The target was a glutaredoxin domain-containing protein from Candidatus Omnitrophica bacterium 4484_70.2.

Target sequence: MTNLKKDIYLKLMEEIILFSGEGCPACDEVKKHLKNPSRIKIVDVTKDEDYARLAFENDILAIPTVAIKTSDGIKKCELKFEGNTVKAKCGNKEIIL

Starting nanobody, numbered sequentially along its chain: QVQLQESGGGLVQPGGSLRLSCAASGDISSILFLGWYRQSPGKQRELVATIFGSGITFHVYSVKGRFTISRENAKNAWYLQMNSLKPEDTGVYYCHAYSSRSGESWGQGTQVTVSS

Folding the sequences together gives this model.
């Protein structure tokens, strides 16, 4: 796979977003247990109004919340803790975070 | 500078309600966002809810559906409506504002005690 084809493939992948904020112990607990933090876009909705508006417009009103962004929009996921692993259930799909 | 004064705390039974108020004075037009924080004995101060000047709001999950942050535009006042209170909500509640000109300001805090 050439670097250009890899770049196109990565742009087509789902983007995983963690909506969080400072001073939020539940948010800190999620961050502490991430196995793939480089794959997760962590945003602060208490200080970054652009991401706050994105979440708000998609009925994401509480933190921490994980969502998957695709070309079709944003899908809110359910967070699950299993031991030291945190997972996101997004409809029928389950992702290790 | 921005000055903040909280009110509305008190003693309430589990399942009860309280409304906290935060009155702001000074350079109010510079406030970009305002939040409520709380501190329980022996713990660090933690975020409860925040509101932007645009009206966009967020709550931490532990209070979702029970607490609502709001603003009354005409009075330069912000509120935290606290419903279905639990003993774990006990603590000192602080109003916090961030000003584009003077940075952050904190109120003195108001005690909320949820106990049977």
């Amino acid at each position: 796979m050439t670097n250009l084809k890899k770049d196109i493939y990565l742009k087509l992948m789902e983007e995983i977003i963690l909506f969080s904020g400072e001073g939020c112990p539940a948010c800190d607990e999620v961050k502490k247990h991430l196995k793939n933090p480089s794959r997760i876009k962590i945003v602060d909705v208490t200080k970054d109004e652009d991401y706050a508006r994105l979440a708000f417009e998609n009925d994401i009103l509480a933190i921490p919340t994980v969502a998957i962004k695709t070309s079709d929009g944003i899908k809110k996921c359910e967070l699950k803790f299993e031991g030291n692993t945190v997972k996101a259930k997004c409809g029928n799909k389950e992702i290790i975070l | 500078q921005v000055q903040l004064q909280e009110s509305g705390g008190g003693l309430v039974q589990p399942g009860g309600s309280l409304r906290l108020s935060c009155a702001a004075s000074g350079d109010i037009s510079s406030i970009l966002f305002l939040g409520w924080y709380r501190q329980s004995p022996g713990k660090q101060r933690e975020l409860v809810a925040t509101i932007f000047g645009s009206g966009i709001t967020f709550h931490v999950y532990s209070v979702k559906g029970r607490f609502t942050i709001s603003r009354e535009n005409a009075k330069n006042a912000w509120y935290l409506q606290m419903n279905s209170l639990k003993p774990e909500d006990t603590g000192v509640y602080y109003c916090h504002a961030y000003s584009s000109r003077s940075g952050e300001s904190w109120g003195q805090g108001t005690q909320v005690t949820v106990s049977s």

Every structure and outcome came from computer prediction, with nothing measured in a laboratory.

The first variant carried p.Ile56Gly in the binder's CDR2 loop, and its predicted affinity was far lower than that of the starting design, which served as the reference. Ile56 had rested against target Ala52, Arg53 and Phe56, all in a helix. Glycine has no side chain to cover that partly hydrophobic surface, which probably explained why no reliable binding pose emerged.

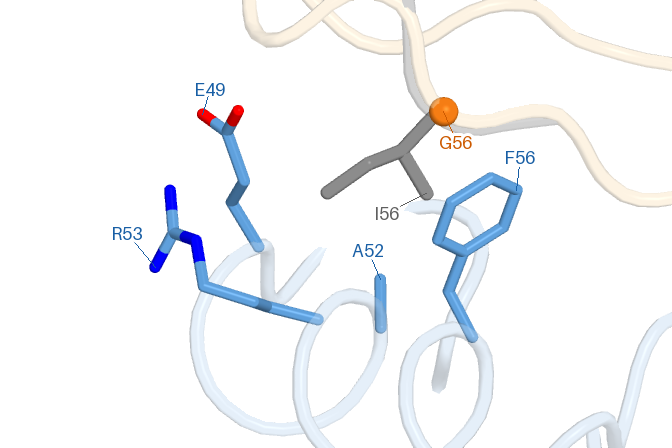
The p.Ile56Gly variant overlaid on the reference pose, with the old side chain gray, the new residue orange, and target Glu49, Ala52, Arg53 and Phe56 blue. The close-ups each come from a single predicted structure, whose polar contacts are dashed; only those that persist from model to model count as bonds in the text.

Combining p.Thr50Asp, p.Phe52Trp and p.Thr57Glu in CDR2 gave a much lower predicted affinity. Binder Thr50 had contacted target Thr46, binder Phe52 had spanned target Val45, Thr46, Lys47, Glu49 and Ala52, and binder Thr57 had grazed target Phe56 and Leu61. The variant could not be placed with confidence. Burying an acid or fitting a larger ring may have been costly, but these effects were not separated.

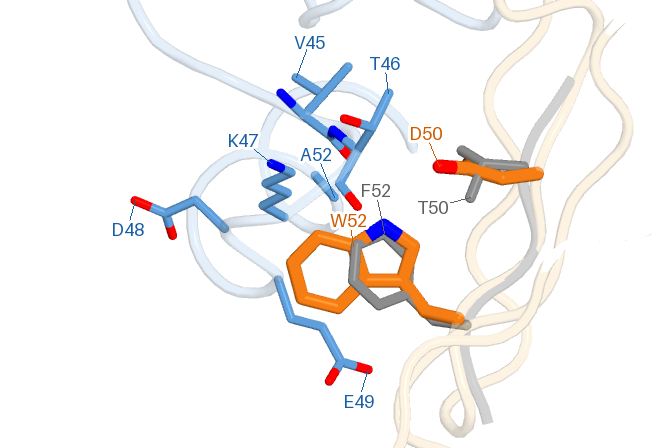
Mutations p.Phe52Trp and p.Thr50Asp on the reference pose, beside target Val45 to Glu49 and Ala52.

With p.Phe33Leu in CDR1 and p.Ile56Val and p.Phe58Tyr in CDR2, predicted affinity was far lower. Binder Phe33 had leaned on target Lys47 and binder Ile56 on the helix, while binder Phe58 had sat among target Val45, Ala52, Ala55 and Leu61. Shrinking two side chains and bringing a hydroxyl to a nonpolar patch could each have contributed to the uncertain pose.

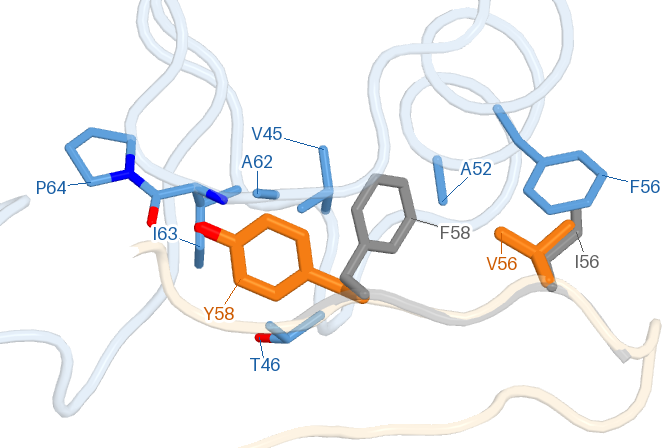
Mutations p.Phe58Tyr and p.Ile56Val on the reference pose, with target residues including Val45, Ala52, Phe56 and Ile63.

The single mutation p.Phe58His lowered predicted affinity sharply. Histidine kept an aromatic ring, but a smaller and more polar one, and no dependable complex was obtained. The side chains of target Val45, Ala52, Ala55 and Leu61 offered no hydrogen-bond partners for its nitrogens, suggesting that this patch favored hydrocarbon.

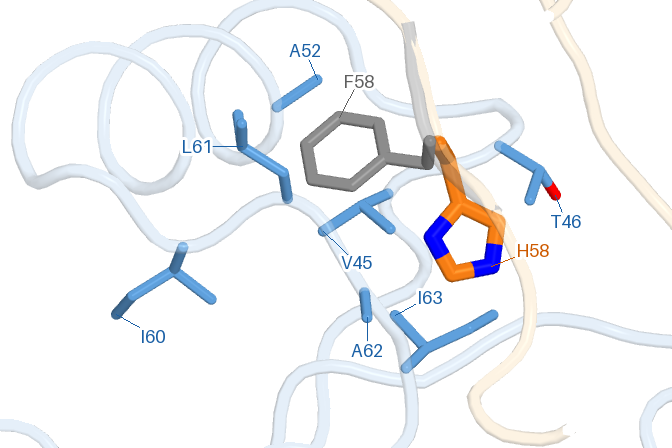
Mutation p.Phe58His on the reference pose, near target Val45, Ala52, Leu61 and Ile63.

A variant bearing p.Phe52Tyr, p.Phe58Lys and the CDR3 mutation p.Ser102Thr had much lower predicted affinity. Both phenylalanines had contacted target Val45 and Ala52, whereas binder Ser102 had no consistent partner. A charged lysine in the nonpolar patch was a plausible cause, although the unresolved pose and the accompanying mutations left this unproven.

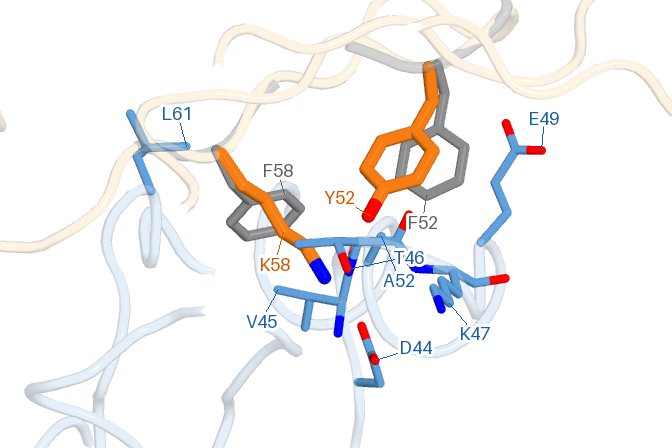
Mutations p.Phe52Tyr and p.Phe58Lys on the reference pose, near target Val45, Lys47, Glu49, Ala52 and Leu61.

Predicted affinity for p.Ile56Phe was far below that of the reference. The isoleucine's contacts with target Ala52, Arg53 and Phe56 gave way to no well-defined arrangement. Since both glycine and a bulky hydrophobic ring had fared badly here, the helix surface seemed to select for size and shape as well as nonpolar character.

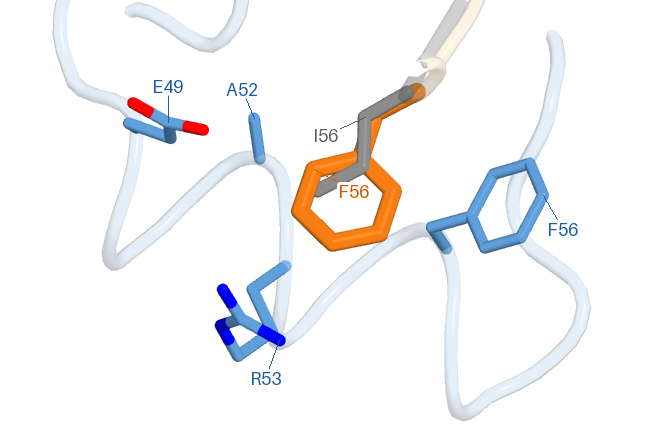
Binder mutation p.Ile56Phe beside target Glu49, Ala52, Arg53 and Phe56.

Introducing p.Phe58Gly made predicted affinity much lower. It removed the ring that had met target Val45, Ala52, Ala55 and Leu61, and the binder's position became uncertain. Lost hydrophobic burial was the likely reason, perhaps compounded by a more flexible backbone next to binder His59, which had formed main-chain hydrogen bonds with target Leu61 and Ile63.

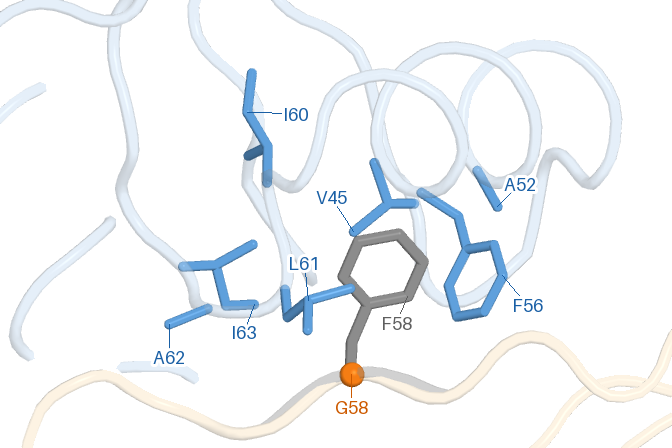
Mutation p.Phe58Gly on the reference pose, with target residues including Val45, Ala52, Leu61 and Ile63.

Together, p.Phe52Leu, p.Phe58Ile and p.Ser102Asp gave higher predicted affinity, and all three were carried into a new reference. Binder Leu52 retained only target Glu49 and Ala52 as partners. Binder Ile58 kept target Val45 and Leu61 and reached Ile63 in place of the two alanines, while Asp102, like the serine before it, made no lasting contact.

Elsewhere, binder Phe33 spread onto target Thr46, Asp48 and Glu49, and binder Ser54 lost its hydrogen bond to that glutamate. Smaller but still hydrophobic CDR2 side chains may have let Phe33 settle closer, though no single mutation could be credited.

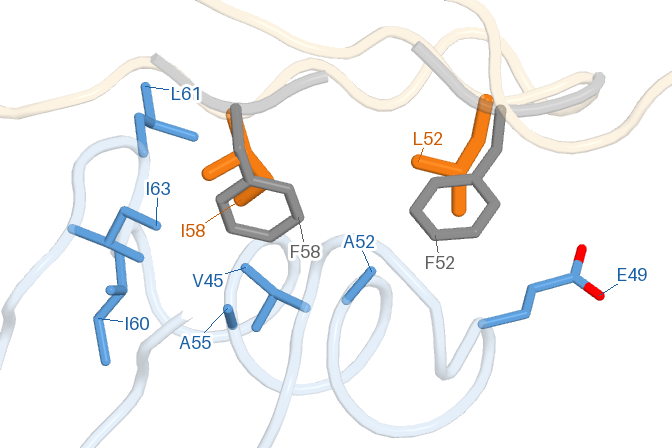
Mutations p.Phe58Ile and p.Phe52Leu among target Val45, Glu49, Ala52, Leu61 and Ile63.

Against this reference, p.Phe33Leu alone had far lower predicted affinity. The phenyl ring had lain along target Thr46, Lys47, Asp48 and Glu49, and leucine yielded no trustworthy pose. Its particular shape may have fitted this stretch poorly, but the result did not establish that a ring was required.

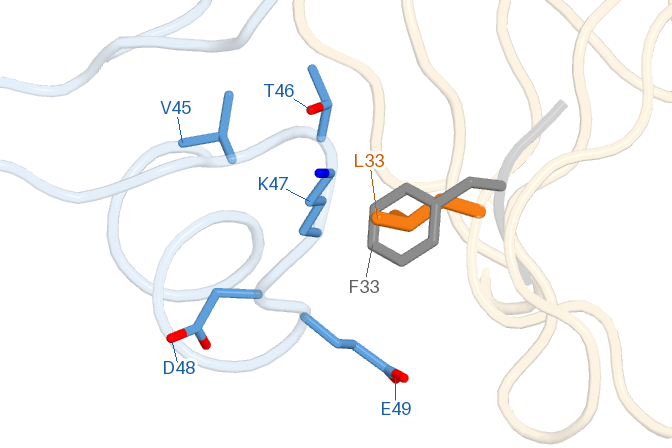
Mutation p.Phe33Leu alongside target Val45 to Glu49.

The combination of p.Phe33Tyr, p.Thr57Tyr and p.Tyr98His left predicted affinity about the same and was not retained. Binder Tyr33 only brushed target Thr46 and Lys47, and His98 in CDR3 lacked the tyrosine's contact with that lysine. Binder Tyr57, however, lay against target Phe56 and Leu61, where threonine had merely skimmed the latter. Binder Ile58 also gained target Ala62, while binder Leu47 lost target Thr46. The gains and losses may have cancelled.

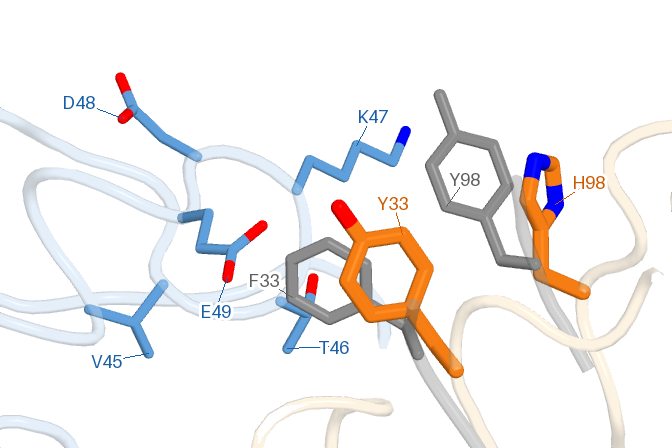
Mutations p.Phe33Tyr and p.Tyr98His beside target Val45 to Glu49.

For p.Ile58Val, predicted affinity was much lower. Isoleucine had reached target Val45, Leu61 and Ile63, whereas the valine variant found no convincing placement. Valine is also hydrophobic and branched at the beta carbon but is one carbon smaller, so filling this site apparently depended on reach.

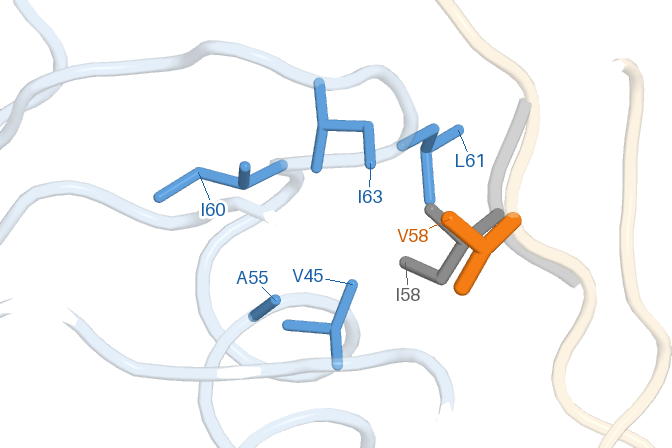
Mutation p.Ile58Val on the reference pose, near target Val45, Ala55, Ile60, Leu61 and Ile63.

The next variant joined p.Leu52Pro, p.Ile58Leu and p.Tyr98Glu, and predicted affinity fell steeply. Binder Leu52 had contacted target Glu49 and Ala52, binder Ile58 the hydrophobic patch, and binder Tyr98 target Lys47. Proline might have distorted CDR2, and leucine's different branching might have spoiled the fit. Without a reliable pose, there was no evidence that the new glutamate paired with the lysine, and the individual effects stayed unknown.

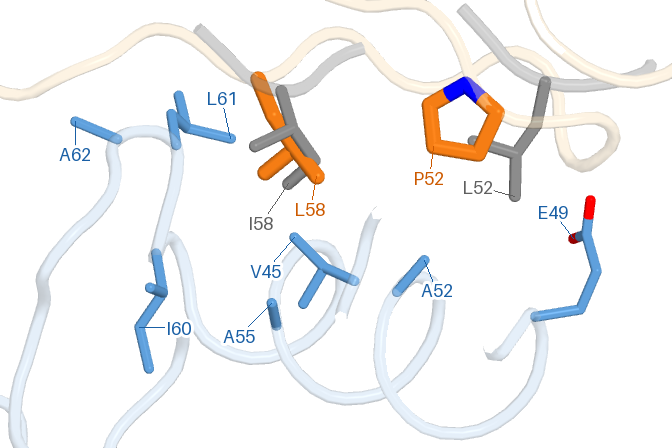
Mutations p.Ile58Leu and p.Leu52Pro near target Val45, Glu49, Ala52 and Leu61.

Mutation p.Ile58Lys produced a far lower predicted affinity. The binder adopted a different pose, in which Lys58 left target Val45, Leu61 and Ile63, lay against target Phe56, hydrogen-bonded to its backbone and formed a salt bridge with target Asp59. The charge had found polar partners, but these apparently did not repay the loss of the original hydrophobic fit.

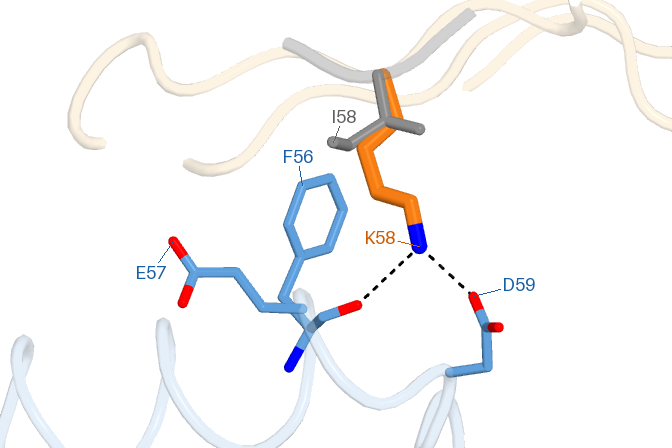
Mutation p.Ile58Lys with target Phe56, Glu57 and Asp59, the reference binder overlaid on the variant's pose.

With p.Phe33Ile, predicted affinity was essentially unchanged, and the reference kept phenylalanine. Of the ring's partners, Ile33 retained only a glancing contact with target Thr46. Binder Leu47, Tyr61 and Tyr98 lost target Thr46, Ala62 and Lys47, respectively, but binder Gly53 and Ser54 gained hydrogen bonds to target Glu49, which may have compensated. The contacts did not explain why isoleucine was tolerated when leucine was not.

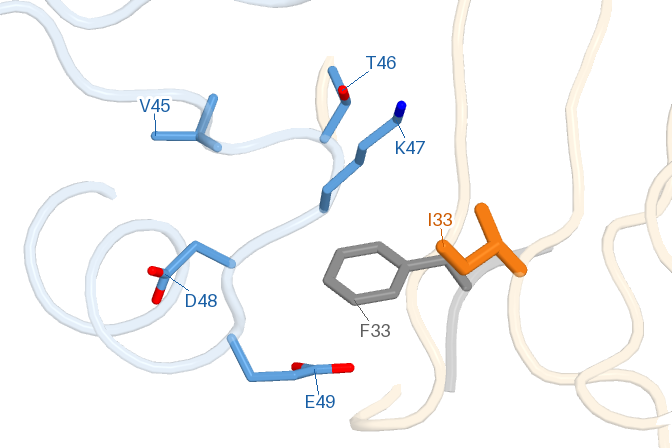
Mutation p.Phe33Ile next to target Val45 to Glu49.

In CDR1, p.Leu32Arg gave higher predicted affinity, and this variant became the reference. Leucine had scarcely reached target Glu49, whereas arginine lay against it, and a long, positively charged side chain plausibly suited this acidic neighbor. Binder Ile58 also gained contacts with target Ala52 and Ala62, and binder Val60 with target Ile63, suggesting a small adjustment across the interface.

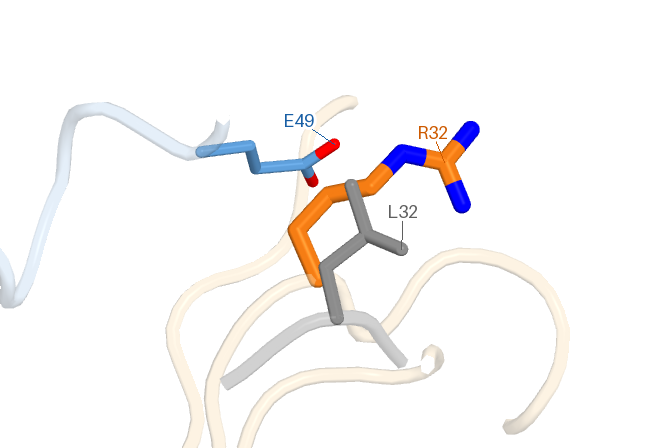
Mutation p.Leu32Arg with target Glu49.

Predicted affinity was much lower after p.Ile58Ala. Isoleucine had by now been bridging target Val45, Ala52, Ala62 and Ile63, and the alanine variant had no settled pose. A lone methyl group presumably left the site underfilled, in agreement with the glycine and valine variants.

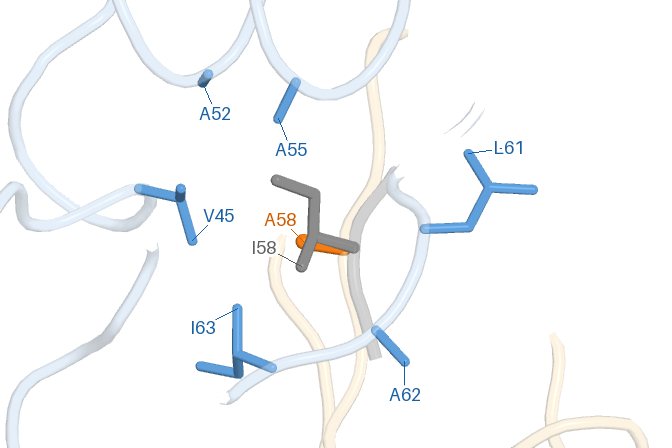
Mutation p.Ile58Ala among target Val45, Ala52, Ala55 and Leu61 to Ile63.

In CDR2, p.Gly55Lys gave far higher predicted affinity and was carried forward. Glycine had made no consistent contact, and lysine only grazed target Phe56. Binder Phe33 gained target Ala52 as binder Leu52 lost it, binder Val60 lost target Ile63, and binder Arg32 came near the like charge of target Arg53. These modest changes did not account for so large an effect. Replacing glycine may have restrained the loop, but that remained conjecture.

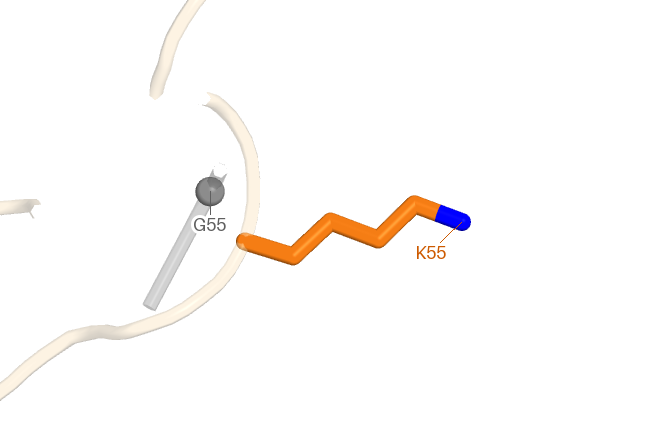
Mutation p.Gly55Lys, with no target residue near enough to be drawn.

This variant was the best overall, with predicted affinity far higher than at the start and a confidently modelled interface. It carried p.Leu32Arg, p.Phe52Leu, p.Gly55Lys, p.Phe58Ile and p.Ser102Asp.

Final sequence: QVQLQESGGGLVQPGGSLRLSCAASGDISSIRFLGWYRQSPGKQRELVATILGSKITIHVYSVKGRFTISRENAKNAWYLQMNSLKPEDTGVYYCHAYSSRDGESWGQGTQVTVSS

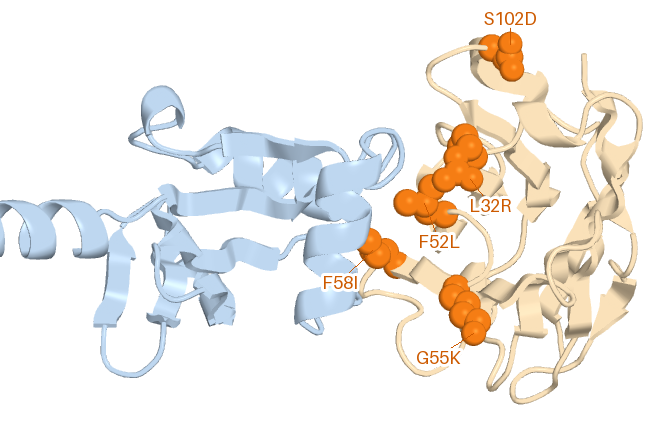
The whole final complex, with the target pale blue, the binder pale orange and side chains that differ from the start as orange spheres.

For this target, the predictions favored a closely fitted hydrophobic center in CDR2: binder Ile58 against target Val45, Ala52, Ala62 and Ile63, and binder Ile56 against target Ala52, Arg53 and Phe56. Phenylalanine also served at position 58 in the starting design. Alongside, binder His59 and Tyr61 paired with the target backbone at Leu61 and Ile63, and binder Leu47 with target Gly23, although these binder residues were never varied.

Around that center, the predictions favored binder Arg32, which formed a salt bridge with target Glu49 in the final model, and binder Lys55, whose benefit was unexplained. Binder Phe33 covered target Val45 to Glu49, with isoleucine tolerated there, as was tyrosine in one combination. Binder Leu52 and Asp102 were supported only in company with Ile58.

The predictions argued against small, polar or charged residues at binder position 58, where even valine fell short, against glycine or phenylalanine at 56, and against leucine at 33. At these positions, preserving hydrophobicity was not enough to preserve predicted affinity, and the side chain's size and shape appeared to matter as well.